Mutating an antibody Fv against a clostridial HMA domain-containing protein

The target is an HMA domain-containing protein from Clostridia, possibly a single domain of it: MNVTKFSVENLNSSSDIESMRGAVQSLDGVHAVRVDNVSNTITVEYEDNLSTKKISDTINRYKQVRH

The starting Fv, numbered sequentially along each chain, is: VH: QVQLVQSGAEVKKPGSSVKVSCKASGGRISFAYIGWVRQAPGQGLEWVGSVDFFDGITNYARKFQGRVTITADKSSNIAYMELTSLRFEDTAVYYCARIGDPTVSLSGGRSGRILGVWGQGTTVTVSS VL: QSALTQPPSASGSPGQSVTISCTGTYNDIGGYNGVSWYQQHAGKVPKLMIFEFSKRASGVPDRFSGSKSGNTASLTVSGLQAEDEADYYCSSYDSSLNNFVFGGGTKLTVL

Predicted complex (target, then binder):
Amino acid sequence: MNVTKFSVENLNSSSDIESMRGAVQSLDGVHAVRVDNVSNTITVEYEDNLSTKKISDTINRYKQVRH
Amino acid sequence: QVQLVQSGAEVKKPGSSVKVSCKASGGRISFAYIGWVRQAPGQGLEWVGSVDFFDGITNYARKFQGRVTITADKSSNIAYMELTSLRFEDTAVYYCARIGDPTVSLSGGRSGRILGVWGQGTTVTVSS
Amino acid sequence: QSALTQPPSASGSPGQSVTISCTGTYNDIGGYNGVSWYQQHAGKVPKLMIFEFSKRASGVPDRFSGSKSGNTASLTVSGLQAEDEADYYCSSYDSSLNNFVFGGGTKLTVL
Repeated sequence: MNVTKFSVENLNSSSDIESMRGAVQSLDGVHAVRVDNVSNTITVEYEDNLSTKKISDTINRYKQVRH
Repeated sequence: QVQLVQSGAEVKKPGSSVKVSCKASGGRISFAYIGWVRQAPGQGLEWVGSVDFFDGITNYARKFQGRVTITADKSSNIAYMELTSLRFEDTAVYYCARIGDPTVSLSGGRSGRILGVWGQGTTVTVSS
Repeated sequence: QSALTQPPSASGSPGQSVTISCTGTYNDIGGYNGVSWYQQHAGKVPKLMIFEFSKRASGVPDRFSGSKSGNTASLTVSGLQAEDEADYYCSSYDSSLNNFVFGGGTKLTVL
């Protein structure tokens, strides 16, 4: 079981946040998703066989992941 | 369901320190933010600070910078708030609270700063 | 940290409606996320009533409602009952301060 915190661009729309959270939550192997629009982060708990790239690609459909 | 149980009342002398504990149970505590709010007698609610259980990153209100240390122990599911150089005006009830939407599971948690689950409070009395 | 302004008191008779205001700025109420409202009976812990301006927390009766207009959030208690007598606090996260802010509180008296 892995946990990764992704930094993203400014999270200021509640509809975008809900859509993004839902998409990440729906990935096979994702157990939990926490979206924080104060720190502009998304924290994901997921199984070892799910890649961070798959998660970040899903996030990037909505908001740019930052490094 | 998340539940928060705090340590018992404390009587302290000015200039000393206090460390209040907040044991969390239920939910995914590794995803919890734990916030601390205080209330002096007859006064309103005042934000102290928070800790992210995942990585221990803290955020302190400016008023408490330099006097407060908030920590998280993932192995025991306990958050701590330590306040040093106590003054008479630090006499208050200190609450811990889980930050997040109380109606959404950790797997579907909503962002934002909502204090949905509160501990029972810890009375700290600073008296000579 | 009294960036959010509430009236210090409010009152009404049983069955009436009472509205409590919470006025802030763009950096807390006007721009982003969610005003929450907390009820606190004397000697008790605060209880979340409303979040995201208008959503009721689990178990909160329909007679509690919330709204927003510009930089002002409002809590309305309709069908006022004796047990509604309590202190009410609004809160928001102020992005310019990177900090929670609470209103000063409103003591609601049921006459």

All structures and effects on binding here are computed, not measured, and reflect how a structure prediction model judges the interface.

What happens when heavy-chain Phe31, in CDR-H1, changes to Met?

Prediction: The mutation is expected to be harmless but no improvement, so the start remains the running best. Met keeps the backbone hydrogen bond to target Arg34 and still lies against Val3, Ala32, Thr43 and Glu45, though it loses Phe's packing with Val33, Arg34 and Val44. This patch apparently does not require an aromatic ring.

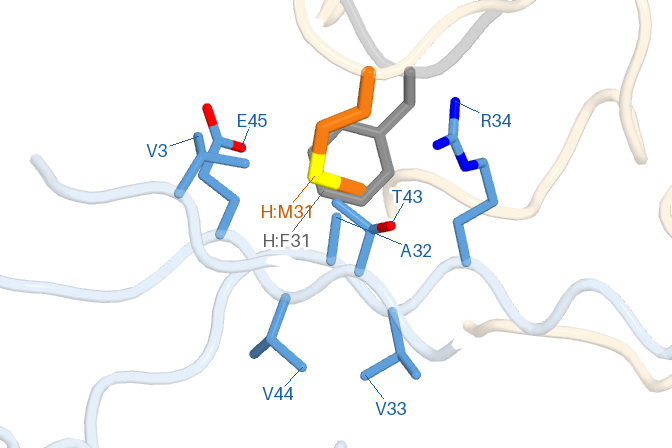
Heavy-chain Phe31 (gray) to Met (orange), with target Val3, Ala32, Arg34, Thr43, Glu45 and their neighbors in blue. Dashes in these pictures mark polar contacts in a single prediction; only those that persist from model to model count as bonds in the text.

What about heavy-chain Phe31 to Met together with heavy-chain Phe54 to Ser and Gly108 to Asp?

Prediction: The predicted effect is positive, and this mutant becomes the running best. Met31 now covers the whole patch that Phe did. Ser54, in CDR-H2, only grazes target Val3 and Lys5, where Phe packed, while Asp108, in CDR-H3, reaches target Ser14, which Gly did not. Elsewhere, heavy-chain Ser30 and the Gly109 backbone gain hydrogen bonds to target Glu45 and Arg21, respectively, and heavy-chain Arg110 meets target Ile17. The loops may be better seated, but no single mutation can take the credit.

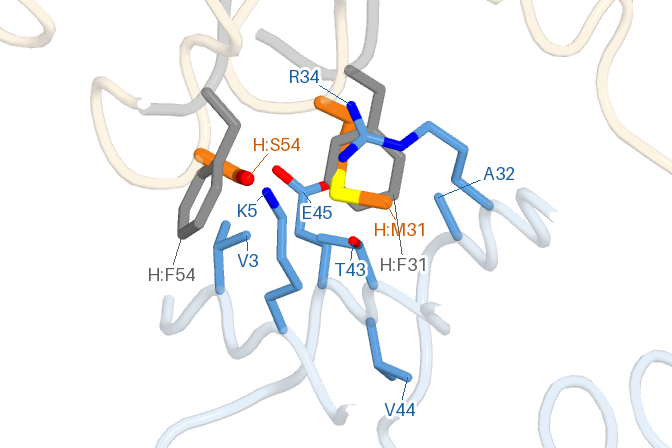
Heavy-chain Phe31 to Met and Phe54 to Ser, near target Val3, Lys5, Arg34 and Glu45.

How does the running best respond to heavy-chain Asp52 to Pro, Ile57 to Thr and Gly109 to Thr?

Prediction: This mutant is far less likely to bind, by the model, and is dropped. Asp52, in CDR-H2, forms salt bridges with target Lys5 and Arg34, Ile57 brushes Lys5, and the Gly109 backbone bonds to target Arg21. The mutant cannot be placed reliably, so its contacts are unknown. Losing the acid is a plausible cause, though the mutations are not separated.

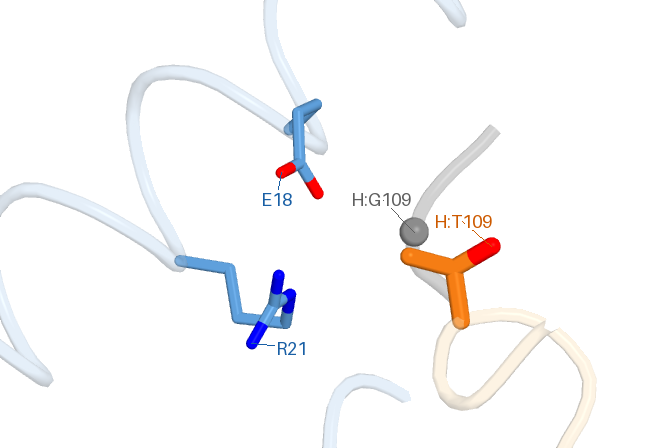
Heavy-chain Gly109 to Thr, overlaid on the earlier design's pose, with target Glu18 and Arg21.

What if heavy-chain Asp52 to Asn and Arg110 to Leu are combined with light-chain Tyr93 to Arg?

Prediction: The combination is expected to hurt greatly and is not kept. In the running best, Arg110 rests against target Ile17 and hydrogen-bonds to Asn37, while Tyr93, in CDR-L3, contacts target Val38. No trustworthy arrangement emerges for the mutant. Asn resembles Asp in shape but cannot form salt bridges, which may matter, as may either accompanying mutation.

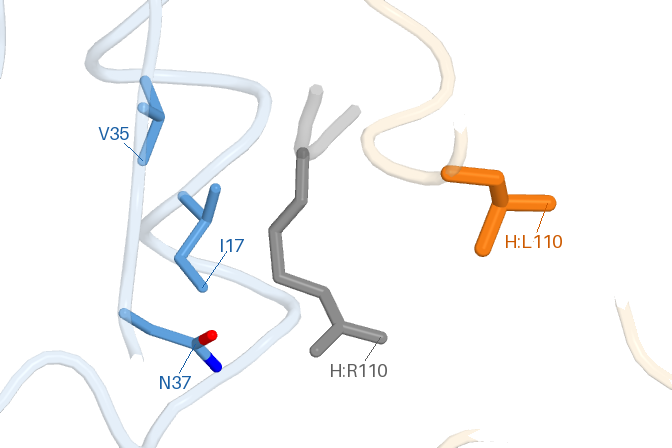
Heavy-chain Arg110 to Leu, overlaid on the earlier design's pose, with target Ile17, Val35 and Asn37.

What does heavy-chain Asp52 to Phe do alone?

Prediction: It is predicted to destabilize the complex severely, so Asp stays. This mutation is enough to leave the binding geometry uncertain. A bulky, uncharged ring replaces the carboxylate paired with target Lys5 and Arg34. Since Pro and Asn also remove that carboxylate, lost charge pairing is the simplest shared explanation.

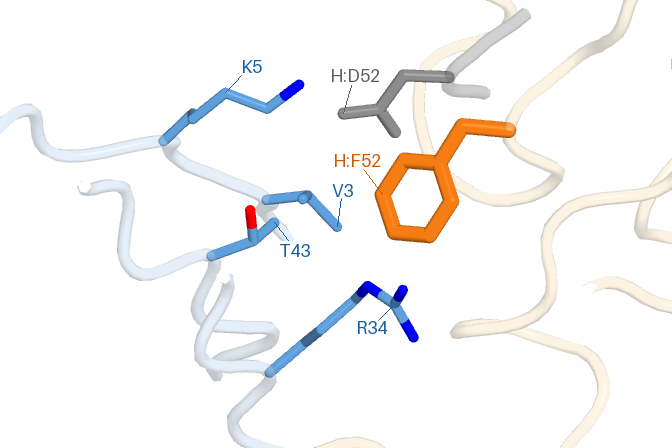
Heavy-chain Asp52 to Phe, with target Val3, Lys5, Arg34 and Thr43.

How do heavy-chain Asp52 to Tyr and Arg110 to Gln fare alongside light-chain Asn98 to Tyr?

Prediction: The predicted effect is strongly negative, and the running best stands. Tyr cannot reproduce the salt bridges of Asp52, and Gln shortens the side chain that reaches target Ile17 and Asn37. Asn98, in CDR-L3, only skims target Val38 to begin with. Without a dependable structure of the mutant, the missing acid is a suspect, but the other mutations may contribute.

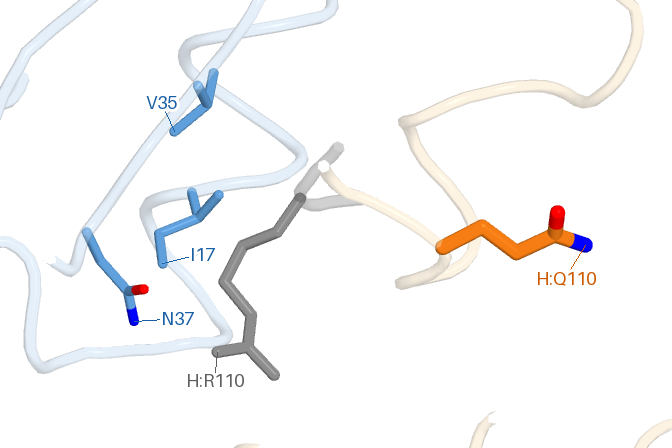
Heavy-chain Arg110 to Gln, overlaid on the earlier design's pose, with target Ile17, Val35 and Asn37.

What is the effect of heavy-chain Arg113 to Leu, in CDR-H3?

Prediction: It is predicted to be harmful, and Arg is retained. Arg forms a salt bridge with target Asp36 and leans on Val38, whereas Leu scarcely reaches Asp36. Light-chain Tyr32 also loses contact with target Asn37. A new hydrogen bond from heavy-chain Ser105 to target Arg21 apparently cannot make up for these losses.

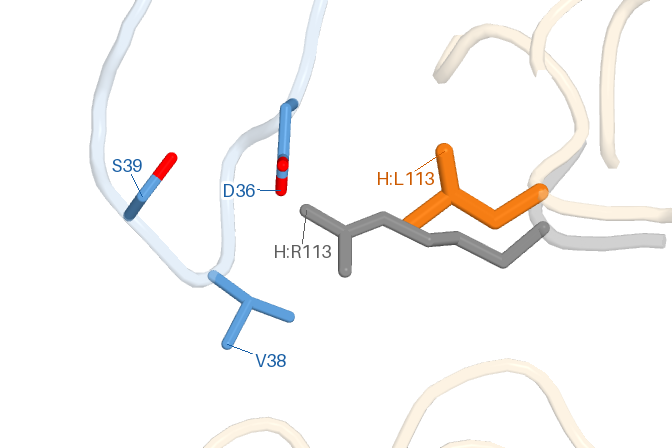
Heavy-chain Arg113 to Leu, with target Asp36, Val38 and Ser39.

And heavy-chain Ser30 to Arg, in CDR-H1?

Prediction: This is expected to help, and Arg30 joins the running best. Ser's hydrogen bond to target Glu45 gives way to packing against target Val3. The long hydrocarbon stem of Arg may suit that nonpolar side chain, offering more than a small hydroxyl whose bond must compete with water.

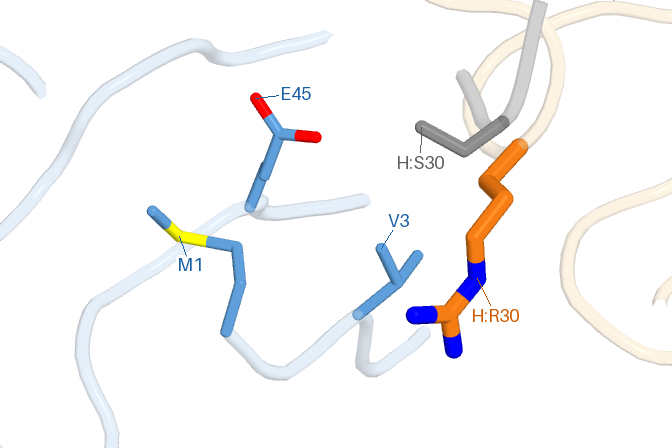
Heavy-chain Ser30 to Arg, with target Met1, Val3 and Glu45.

What follows from heavy-chain Ala32 to Pro, in the same loop?

Prediction: The mutant is much less likely to bind, by the model, and is set aside. Ala has only a glancing contact with target Arg34, and Pro has no consistent one. Nearby, however, heavy-chain Arg28 loses its packing with target His31 and Ala32, and heavy-chain Arg30 leaves target Val3, although heavy-chain Ser111 gains contact with Arg34. Proline's restricted backbone probably reshapes CDR-H1.

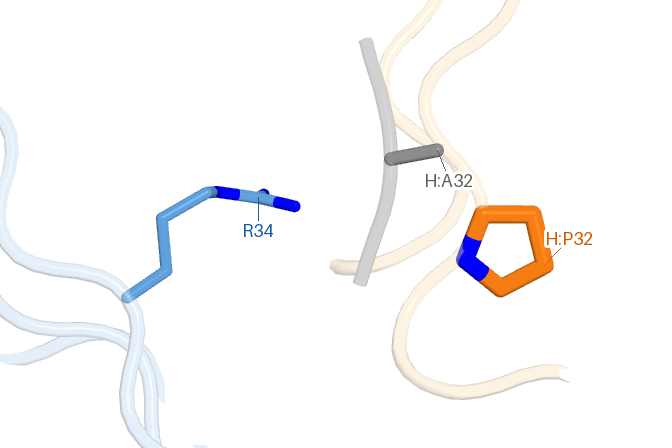
Heavy-chain Ala32 to Pro, with target Arg34.

What happens with heavy-chain Arg28 to Ser, Tyr33 to Arg and Arg110 to Phe?

Prediction: Together they are predicted to be very harmful, and none is kept. Ser28 gives up the salt bridge to target Glu45 and the packing with His31 and Ala32. Arg33 trades Tyr's hydrogen bonds to target Arg34 and Asp36 for a salt bridge with Asp36, but sits against the like-charged Arg34. Phe110 loses target Ile17 and hardly meets Asn37. The backbone bonds from heavy-chain Gly109 and Ser111 to target Arg21 and Val35 also disappear, so the cause could lie in either loop.

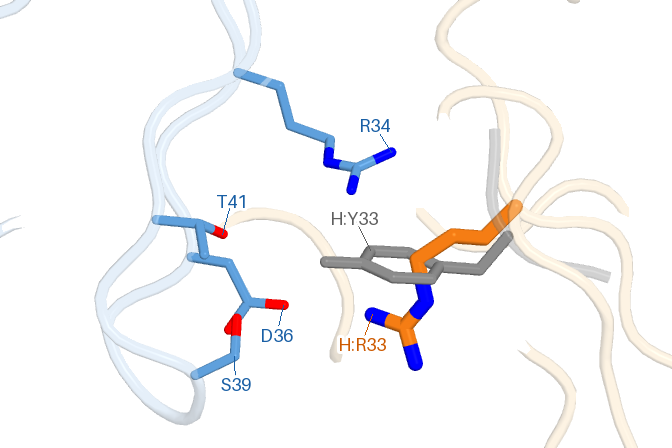
Heavy-chain Tyr33 to Arg, with target Arg34, Asp36, Ser39 and Thr41.

How about heavy-chain Arg30 to Tyr, Ile57 to Val and Ser111 to Arg?

Prediction: This set is expected to hurt badly, leaving the running best unchanged. Tyr30 retains little of Arg's contact with target Val3, and Val57 loses an already faint touch on target Lys5. Arg111 lacks Ser's backbone-to-backbone hydrogen bond with target Val35, perhaps because its size or charge displaces the loop. Heavy-chain Arg28 and Met31 also lose some packing, and no one mutation can be singled out.

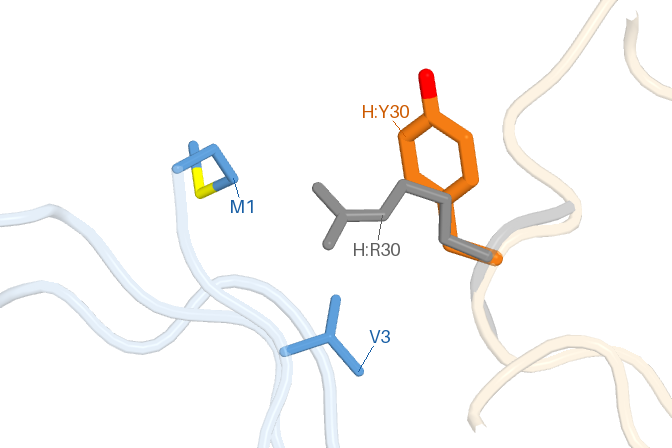
Heavy-chain Arg30 to Tyr, with target Met1 and Val3.

What does heavy-chain Ser111 to Ile do in CDR-H3?

Prediction: It is predicted to stabilize the complex and is carried forward. Ile preserves the backbone bond with target Val35 and adds packing against Arg34 and Asp36. Even charged residues have carbon stems that a nonpolar side chain can cover, and this seems to outweigh losing the bond from heavy-chain Gly109 to target Arg21.

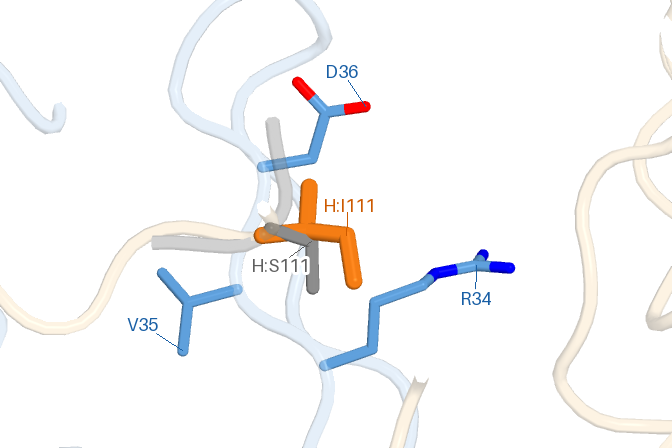
Heavy-chain Ser111 to Ile, with target Arg34, Val35 and Asp36.

What about heavy-chain Asp55 to Ile, in CDR-H2?

Prediction: The predicted effect is sharply negative, so Asp remains. Asp55 both lies against target Lys5 and forms a salt bridge with it, while the Ile mutant has no convincing placement on the target. Lys5 appears to favor an acid here even with heavy-chain Asp52 still present.

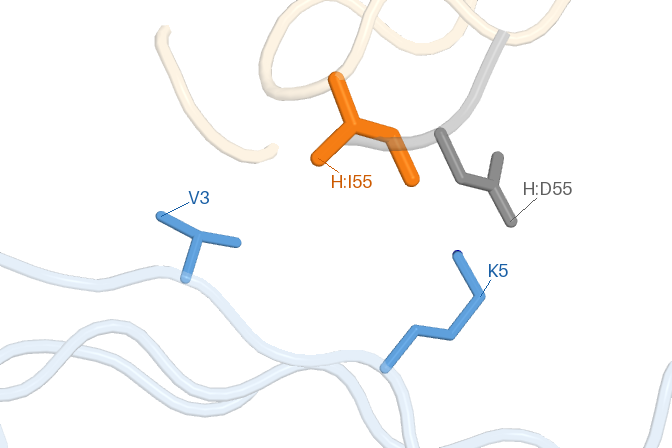
Heavy-chain Asp55 to Ile, with target Val3 and Lys5.

How does heavy-chain Arg113 to Gly fare?

Prediction: It is predicted to be highly harmful and is discarded. The salt bridge to target Asp36 vanishes, and heavy-chain Arg110 and light-chain Tyr32 lose their contacts with target Ile17 and Val38, respectively. New contacts from heavy-chain Arg28, Tyr33 and Asp108 do not compensate. As with Leu, the missing charge is a likely cause, and Gly may also loosen the loop.

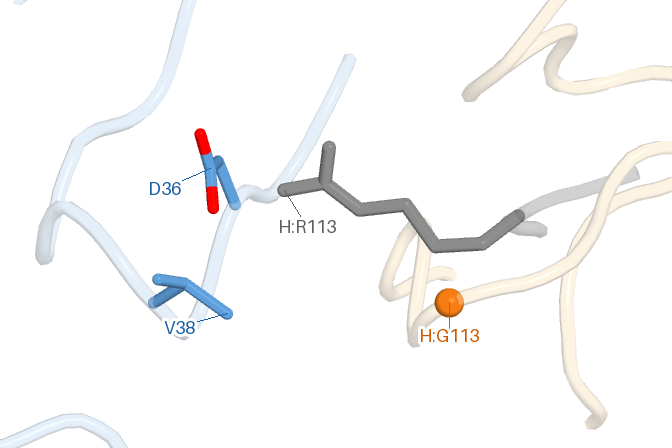
Heavy-chain Arg113 to Gly, with target Asp36 and Val38.

What comes of changing heavy-chain Ile111 to Thr?

Prediction: This mutant is far less likely to bind, by the model, and Ile stays. Thr keeps the backbone bond with target Val35 and the packing with Arg34, but not with Asp36. It adds hydrogen bonds to target Arg21 and the Val35 backbone, and heavy-chain Gly109 regains its bond to Arg21. Nonpolar bulk may matter more than these bonds, but the contacts do not explain so large a drop.

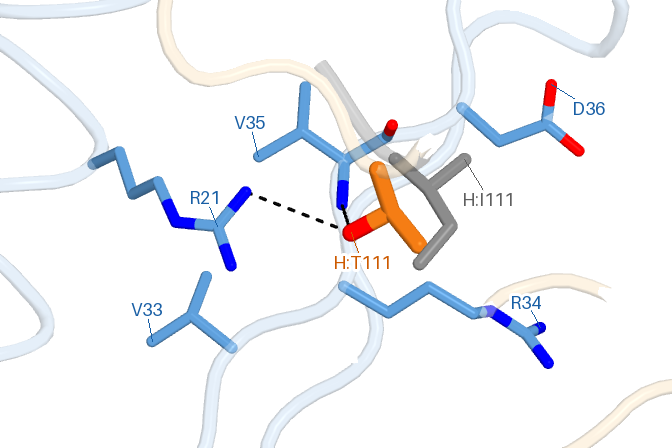
Heavy-chain Ile111 to Thr, with target Arg21, Val33, Arg34, Val35 and Asp36.

What is the effect of light-chain Tyr32 to Asp, in CDR-L1?

Prediction: It is expected to make little difference, and the running best keeps Tyr. Packing against target Val38 is exchanged for a hydrogen bond to neighboring Asn37, apparently an even trade on this target loop.

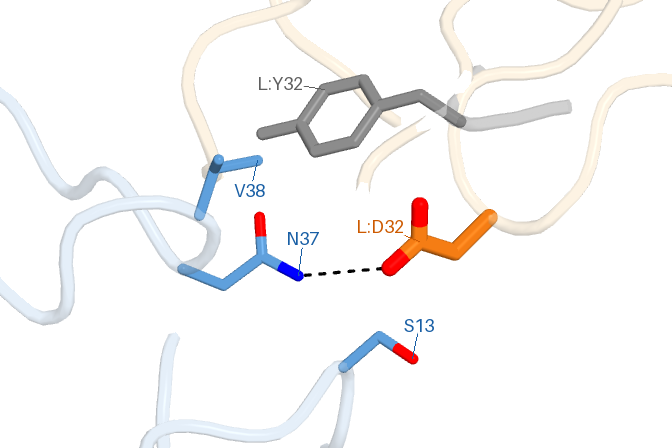
Light-chain Tyr32 to Asp, with target Ser13, Asn37 and Val38.

Which design comes out best overall?

It carries heavy-chain Ser30 to Arg, Phe31 to Met, Phe54 to Ser, Gly108 to Asp and Ser111 to Ile. It is predicted to be much more likely to bind than the start, and its interface is modelled with confidence. Its sequence is: VH: QVQLVQSGAEVKKPGSSVKVSCKASGGRIRMAYIGWVRQAPGQGLEWVGSVDFSDGITNYARKFQGRVTITADKSSNIAYMELTSLRFEDTAVYYCARIGDPTVSLSDGRIGRILGVWGQGTTVTVSS VL: QSALTQPPSASGSPGQSVTISCTGTYNDIGGYNGVSWYQQHAGKVPKLMIFEFSKRASGVPDRFSGSKSGNTASLTVSGLQAEDEADYYCSSYDSSLNNFVFGGGTKLTVL

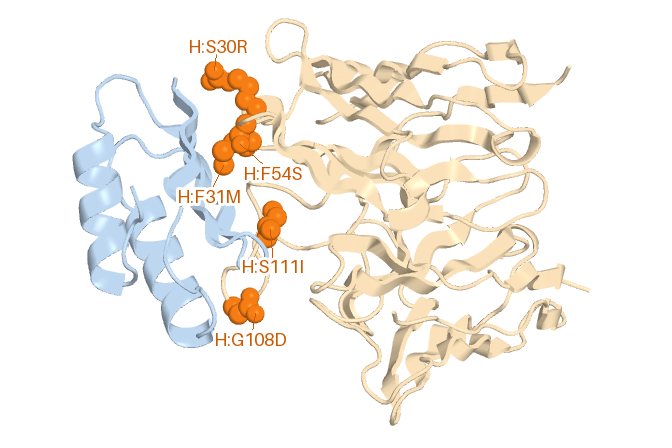
The final complex, with the target pale blue, the binder pale orange and side chains that differ from the start as orange spheres.

What does this target want from a binder?

The predictions favor matched charges along the target's strands: acids at heavy-chain 52 and 55 for target Lys5, the former also pairing with Arg34, and Arg at heavy-chain 113 for target Asp36. They also favor nonpolar Ile at heavy-chain 111, with its backbone bonded to target Val35, long-chained Arg at heavy-chain 30 beside target Val3, and Met or Phe at heavy-chain 31 over the target's Val3, Ala32 and Thr43 patch. Heavy-chain Arg28, Tyr33 and Arg110 contact target Glu45, Asp36 and Ile17, respectively, but their individual worth is untested, as is that of heavy-chain Ser54 and Asp108. Light-chain 32 accepts Tyr or Asp.

The predictions disfavor removing the charges at heavy-chain 52, 55 or 113, placing Pro at heavy-chain 32, and trading nonpolar bulk at heavy-chain 111 for extra hydrogen bonds.